# Reshaping a minibinder against a Zunongwangia SV2A/B/C luminal domain-containing protein

The surface that the binder covered ran across several strands of the target and onto the neighbouring loops. It had a cluster of glutamates at one end, a mix of polar and hydrophobic side chains in the middle, and a loop bearing a phenylalanine and a leucine at the other end. The target was an SV2A/B/C luminal domain-containing protein from Zunongwangia, and the sequence used may be a single domain of it.

Target sequence: MITGYYHEEEEFINIDFQETVFNKVEYEYCTFKNCNFNTVNLSAVSFLECEFLNCDFSNAILTNTQFNQVKFESCKLIGLQFDACNDFLLSFQFFQSTLDFSSFYKLKLKNTFFESCSLKEVDFSDSDFTASVFSNCDLQGAIFQNTVLQKCDFKSATNFNIHPTENQISKAIFASDNLNGLLQSFNIKIE

Starting binder, 64 residues: MTEKDRQYLEHTEQFGRNSEQALDGFLASLRAGVPFGDALEEFQANMRQALFIYEARIRRVDAQ

Predicted complex (target, then binder):
């Protein structure tokens, strides 16, 4: 039983939080490895500079959850409502993770890094991802509507559908071989 | 100045910037017509978060 006000520099390994009660307290510089957060209620929990490796957060409840400088690596983040998080100082890094069907609706997440992530059907509408990087990411079905993507790096991103007139893409970087992602609604051939 | 002193200063400066961001958010909420009690509650929560981050970072420096 964990009874303190916070956890600091602890490792949590191979814990199924569907079966072991997760203490809704503050976690600082903690590492979670191979932990199951599937459908777990993380409301009002605070994570400062925590790392999650091989964790499953699919369908976790994030109401007023605080994330500051949190890293997800090889995590399942399917169907997460990040827009329900406390947006004060919200910041993430994502590596080799699956965020399919998640939402960043209306969030400001400038300078966010995605590396080798699946972002299928993610809702980016009304968000600000200025200067963010989508490195080796699959954006099939991801929704970009009224989205600020200024200075974003899409050089190695795939399968996106971004309408240039409905989004702010000035100074964004694309590769010559993925420019069709800006033109998908026009049903043209690029050879 | 010692390395610890430099770290204390750096984290204290960051606390200042985070606190300013919380205040700016409060003022923006008031200008947008959010009821004062609701805006104040959000501001207080954000200031608690800024202090939490600061104290956590200071504890890490102390432990070096």
């Amino acid at each position: 039983m964990i009874t303190g006000y916070y956890h600091e520099e602890e490792e949590f390994i191979n814990i199924d939080f569907q079966e072991t009660v997760f203490n809704k307290v503050e976690y600082e510089y903690c590492t979670f490895k191979n932990c199951n957060f599937n459908t777990v209620n993380l409301s009002a929990v605070s994570f400062l500079e925590c790392e999650f490796l091989n964790c499953d957060f699919s369908n976790a409840i994030l109401t007023n959850t605080q994330f500051n400088q949190v890293k997800f690596e090889s995590c399942k983040l399917i169907g997460l409502q990040f827009d329900a998080c406390n947006d004060f100082l919200l910041s993430f890094q994502f590596f080799q993770s699956t965020l399919d069907f998640s939402s960043f609706y209306k969030l400001k997440l400038k300078n966010t890094f995605f590396e080798s992530c699946s972002l299928k059907e993610v809702d980016f509408s009304d968000s600000d991802f200025t200067a963010s990087v989508f490195s080796n990411c699959d954006l099939q079905g991801a929704i970009f509507q009224n989205t600020v993507l200024q200075k974003c790096d899409f050089k190695s991103a795939t399968n996106f559908n971004i309408h240039p007139t409905e989004n702010q893409i000035s100074k964004a970087i694309f590769a010559s071989d993925n420019l069709n992602g800006l033109l998908q609604s026009f049903n043209i051939k690029i050879e | 100045m010692t390395e610890k002193d430099r770290q204390y200063l750096e984290h204290t400066e960051q606390f200042g910037r985070n606190s300013e961001q919380a205040l700016d958010g409060f003022l923006a909420s008031l200008r947008a017509g959010v009821p004062f009690g609701d805006a104040l509650e959000e501001f207080q929560a954000n200031m608690r978060q800024a202090l939490f981050i600061y104290e956590a970072r200071i504890r890490r420096v102390d432990a070096q």

Two binder helices met this surface. The first lay against the target's F88 and L89, while the second stretched from that loop, over the target's L48, Q66 and N68, to the glutamates. All structures and outcomes here were computed rather than measured, with each effect judged by comparing predicted interfaces. Each round made one swap in the parent sequence, meaning the best design up to that point.

## The middle strands and the F88 loop

The first round tried Q49N in the second helix, where the binder's glutamine hydrogen-bonded to the target's Q66 and rested against both Q66 and F88. Predicted binding was about the same, and the parent sequence kept its glutamine. Asparagine made the same contacts, which suggested that an amide one carbon shorter could do the same job.

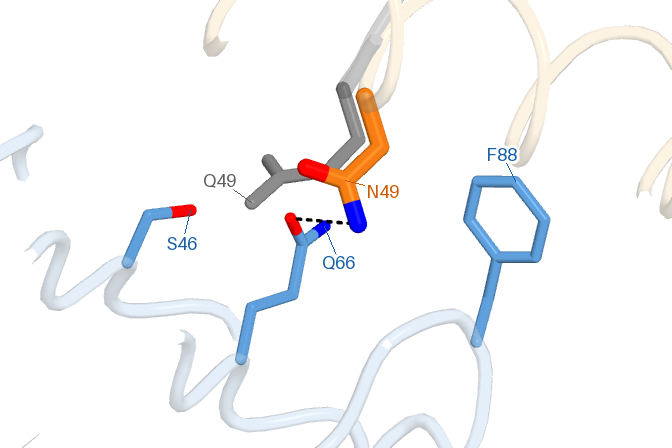
Q49N beside the target's S46, Q66 and F88, with the old side chain in gray, the new one in orange and target residues in blue. In every panel, a dashed line is a polar contact in that particular model; the discussion ignores those that don't recur across predictions.

Next came N46F, which replaced a binder asparagine lying against the target's F88. The variant was predicted to bind more weakly and was set aside. It could not be placed reliably on the target, so its contacts were unknown. Two aromatic rings can pack well together, but there may have been too little room for a second one here.

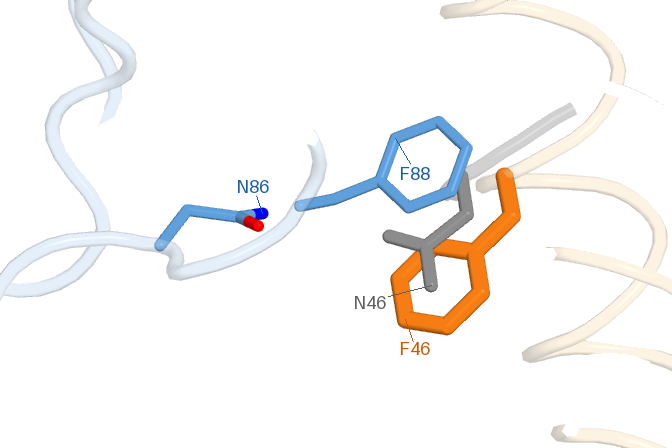
N46F with the target's N86 and F88.

On the first helix, A22L enlarged an alanine that also touched the target's F88. This swap was expected to reduce affinity, so alanine stayed. Again no dependable binding arrangement emerged. One possibility was that the small methyl group let F88 sit close to the helix, whereas leucine got in its way.

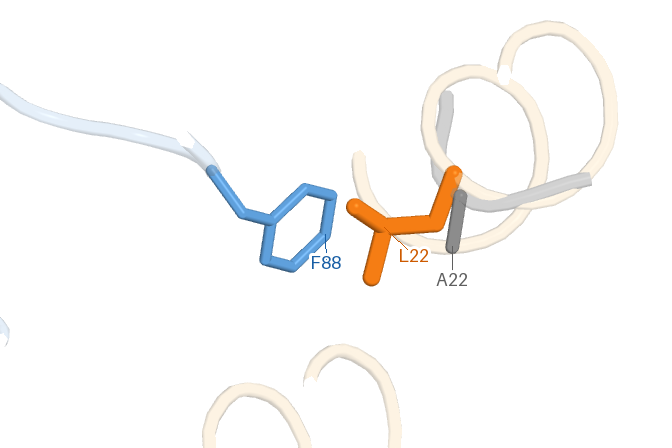
A22L, with the variant laid onto the earlier design's pose, next to the target's F88.

## The acidic strand and the target's N-terminus

The binder's F52 lay on the target's E26, E28 and L48, and F52H exchanged its ring for a smaller, polar one. The result was predicted to bind more tightly and became the parent sequence. Histidine stayed against E26 and hydrogen-bonded to both glutamates, although the binder's R59 no longer packed against the target's Y6. A phenyl ring has no good hydrogen-bond donor to offer a carboxylate, so histidine was plausibly a better match for this acidic patch.

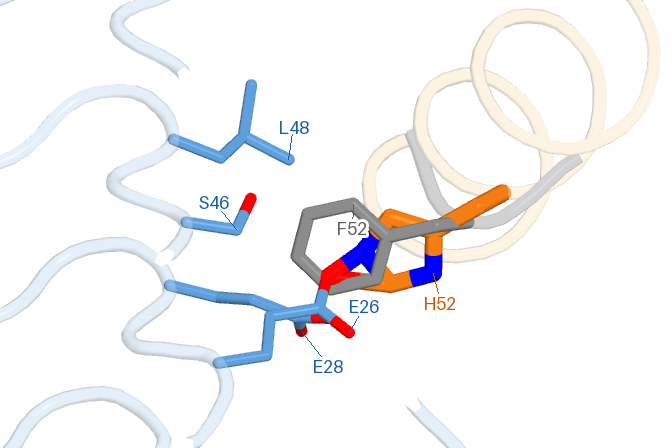
F52H among the target's E26, E28, S46 and L48.

R48F altered a binder arginine that only grazed the target's M1. Expected affinity hardly moved, and the swap was not kept. The phenylalanine found no consistent partner on the target, probably because this position lay too far toward the edge of the interface.

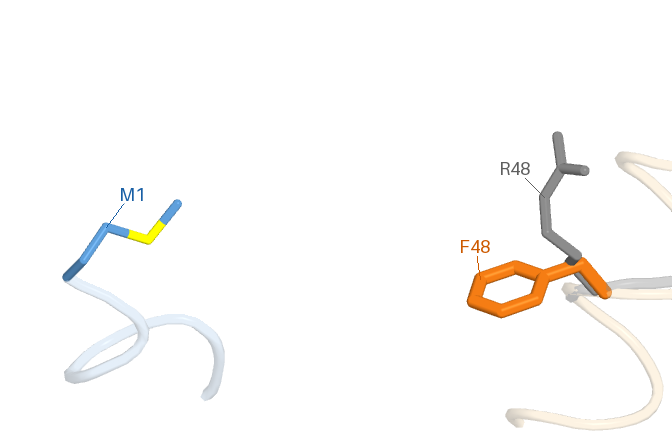
R48F near the target's M1.

## From Q66 across to F88 and L89

The following round, Q49L, removed the binder amide that bonded to the target's Q66, from a side chain that also touched F88. With leucine, the design was predicted to bind more weakly, and it was dropped. The new side chain leaned on the target's L48 and F88 but lost all contact with Q66. Its hydrophobic packing apparently did not make up for that loss.

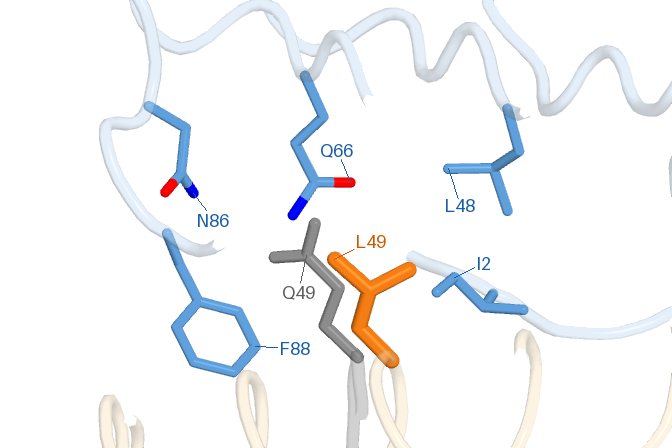
Q49L with the target's I2, L48, Q66, N86 and F88.

In the first helix, N18T changed the residue that rested on the target's L89. A reduction in affinity was expected, and N18 was retained. Threonine still reached L89, but the binder's A50 lost contact with the target's F88, and its E42 moved away from the target's D87. Separating those two negative charges should not hurt in itself, so the cost may have come from a shift in how the helices sat around F88.

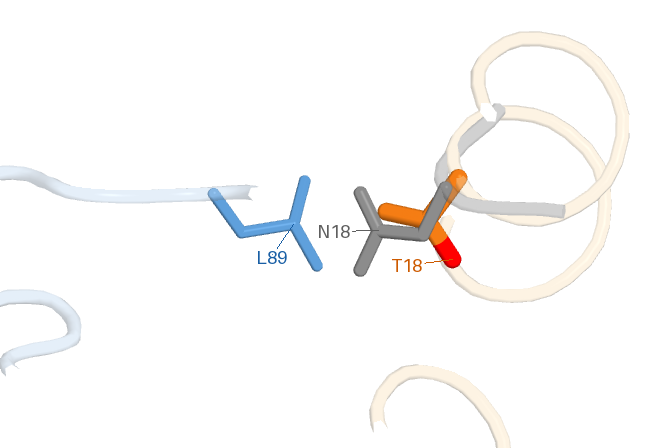
N18T beside the target's L89.

A22I put a beta-branched side chain in place of the binder alanine that touched the target's F88. This design was predicted to bind far more weakly and was discarded. As with leucine, there was no trustworthy placement from which to read contacts. Isoleucine carries its bulk close to the backbone, which may have been especially hard to accommodate in a tight space.

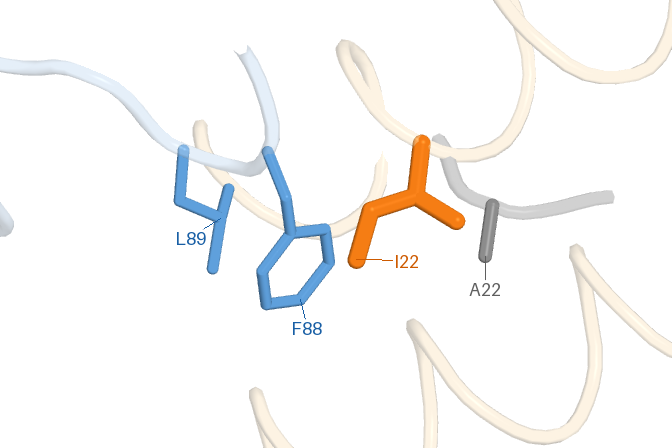
A22I with the target's F88 and L89.

With Q49F, an aromatic ring replaced the binder glutamine that bonded to the target's Q66 and touched F88. The swap was expected to enhance affinity, and it joined H52 in the parent sequence. The ring lay across the target's S46, Q66, F67 and N68. Elsewhere, the backbone of the binder's A45 gained a hydrogen bond to Q66, its N46 bonded to the target's N86, and its A56 reached the target's Y29. Since leucine had lowered predicted affinity here, hydrophobicity alone was an unlikely explanation. A broad, flat ring probably fitted the strands better and helped seat the helix.

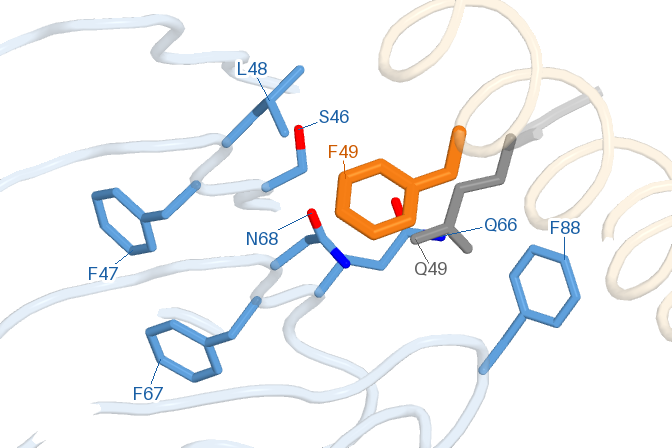
Q49F with the target's S46, F47, L48, Q66, F67, N68 and F88.

F49E then exchanged that ring, spread over the target's S46, Q66, F67 and N68, for a carboxylate. Predicted binding became much weaker, so F49 remained. Glutamate touched only the target's F88, and the contacts recently gained by the binder's A45, N46 and A56 disappeared. Losing the ring's packing was a likely cause, perhaps made worse by bringing a negative charge to an already acidic target.

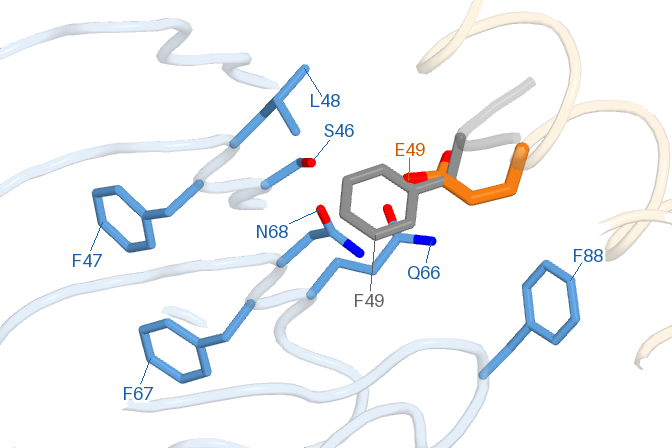
F49E shown against the target's S46, Q66, F67, N68 and F88.

Another round at this position, F49W, replaced the phenylalanine lying on those four strand residues with a larger aromatic group. Affinity was expected to be roughly unchanged, and the parent sequence kept F49. Tryptophan covered the target's S46, Q66 and N68 and reached L89 instead of F67, while the same three contacts from the binder's A45, N46 and A56 were lost. Its greater surface may have offset those losses, consistent with a site that suited aromatic rings.

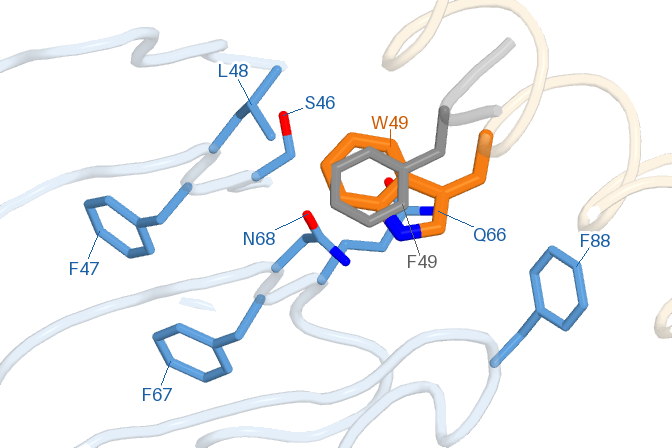
F49W and the target's S46, Q66, F67, N68 and F88.

A22Y brought an aromatic ring to the first helix, in place of the alanine against the target's F88. It was expected to reduce affinity sharply and was not carried forward. The complex again could not be modelled with confidence. Leucine, isoleucine and tyrosine differ in shape but are all much larger than alanine, so lack of space was the simplest inference.

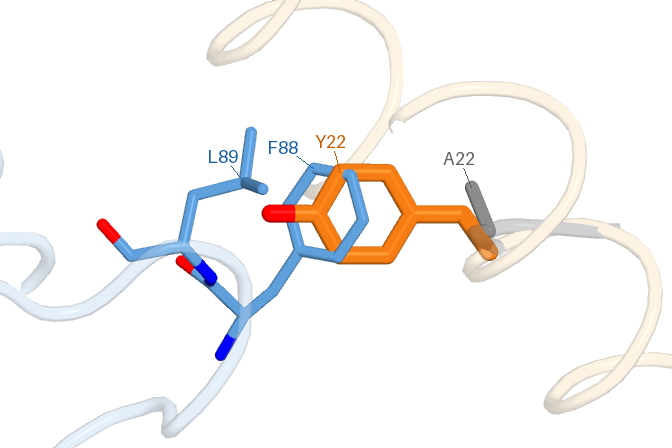
A22Y, with the variant overlaid on the earlier design's pose, beside the target's F88 and L89.

## Along the binder's second helix

R57Q removed the charge from a binder arginine that, in the parent sequence of that round, hydrogen-bonded to the target's N68. The swap made little difference to predicted binding, and arginine stayed. Glutamine lost the bond and merely brushed the target's Y29. That bond apparently contributed little, as is common where water can take the place of a polar partner.

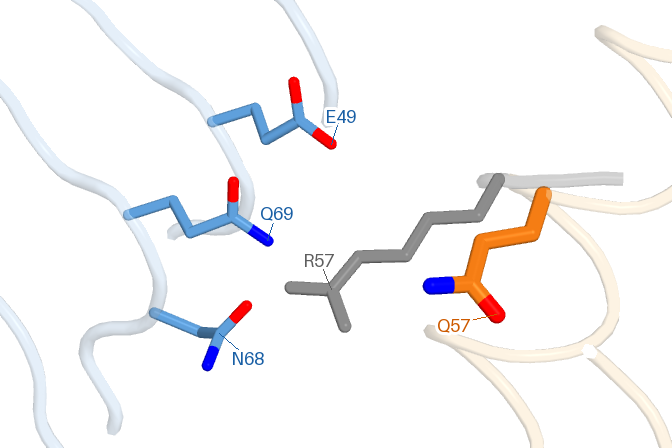
R57Q near the target's E49, N68 and Q69.

The binder's A50 was another alanine in contact with the target's F88, and A50I enlarged it. The variant was predicted to bind more weakly and was left behind. Isoleucine still touched F88, and the binder's L51 picked up a contact with the target's I2. However, the binder's F49 lost its contact with the target's F67, and H52 lost its hydrogen bond to E26. The added bulk seemed to disturb the fit farther along the helix.

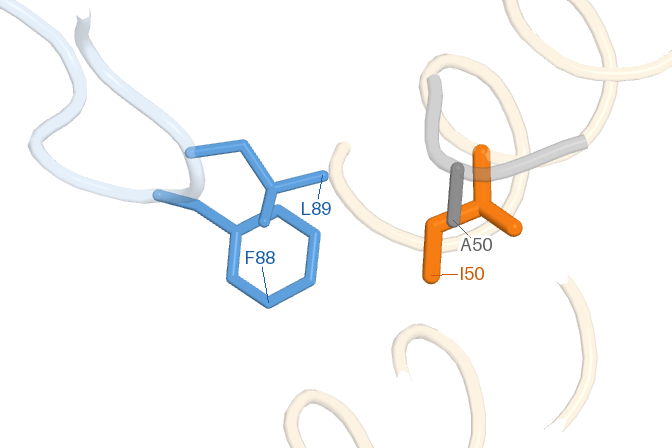
A50I beside the target's F88 and L89.

H52M replaced the binder histidine, which by this stage hydrogen-bonded to the target's E26 and lay against E26 and L48. Methionine was expected to enhance affinity, and the swap was kept. It packed against the target's E26, E28 and S46 without a hydrogen bond, so such bonds were evidently not essential here. Both histidine and methionine had improved on the residue before them, and a less bulky or more flexible side chain may simply have fitted better than phenylalanine. Because F49 had arrived in between, the local fit could also have changed.

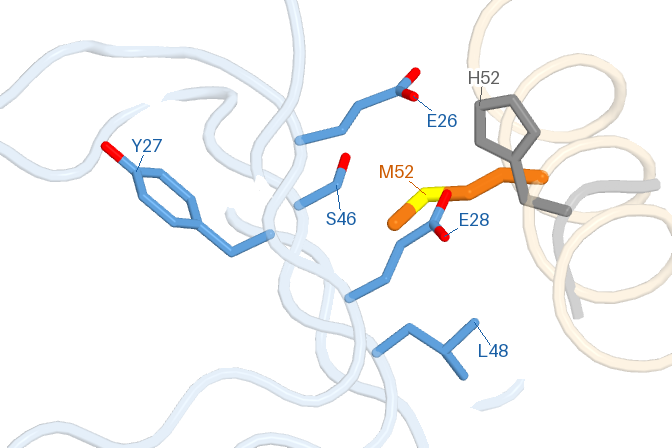
H52M among the target's E26, Y27, E28, S46 and L48.

## The interface as a whole

The best design overall carried Q49F+F52M relative to the start, having reached methionine by way of histidine. It was predicted to bind far more tightly than the starting binder, and its interface was modelled with confidence.

Final sequence: MTEKDRQYLEHTEQFGRNSEQALDGFLASLRAGVPFGDALEEFQANMRFALMIYEARIRRVDAQ

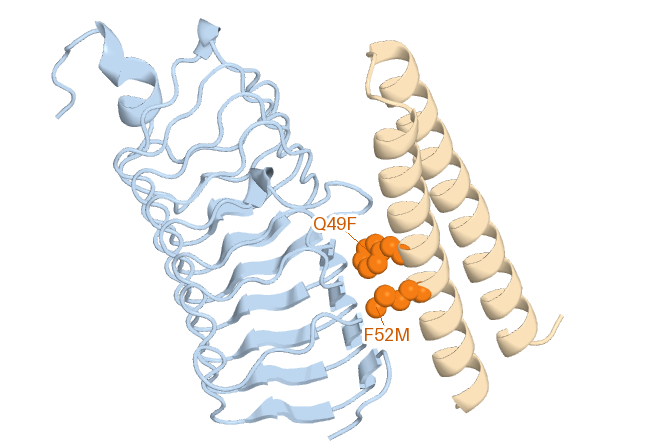
The whole final complex, with the target in pale blue, the binder in pale orange and the side chains changed by Q49F+F52M as orange spheres.

The predictions favored an aromatic ring at binder position 49, lying over the target's S46, Q66 and N68. Phenylalanine and tryptophan served about equally, while amides did less well, and leucine and especially glutamate were residues to avoid. At binder position 52, facing the target's E26 and E28, methionine was preferred to histidine, and histidine to phenylalanine.

Around the target's F88 and L89, the predictions favored keeping the binder's small side chains: alanine at 22 and 50, and asparagine at 18 and 46. Added bulk beside F88 lowered predicted affinity each time, most severely at position 22. Binder positions 48 and 57 each tolerated the one swap tried, while R59 and R60 formed salt bridges with the target's E8, E28 and E9 but were never varied. Overall, the modelled target preferred a binder that left room for F88, laid a flat ring on the middle strands and fitted a flexible side chain against the neighbouring glutamates.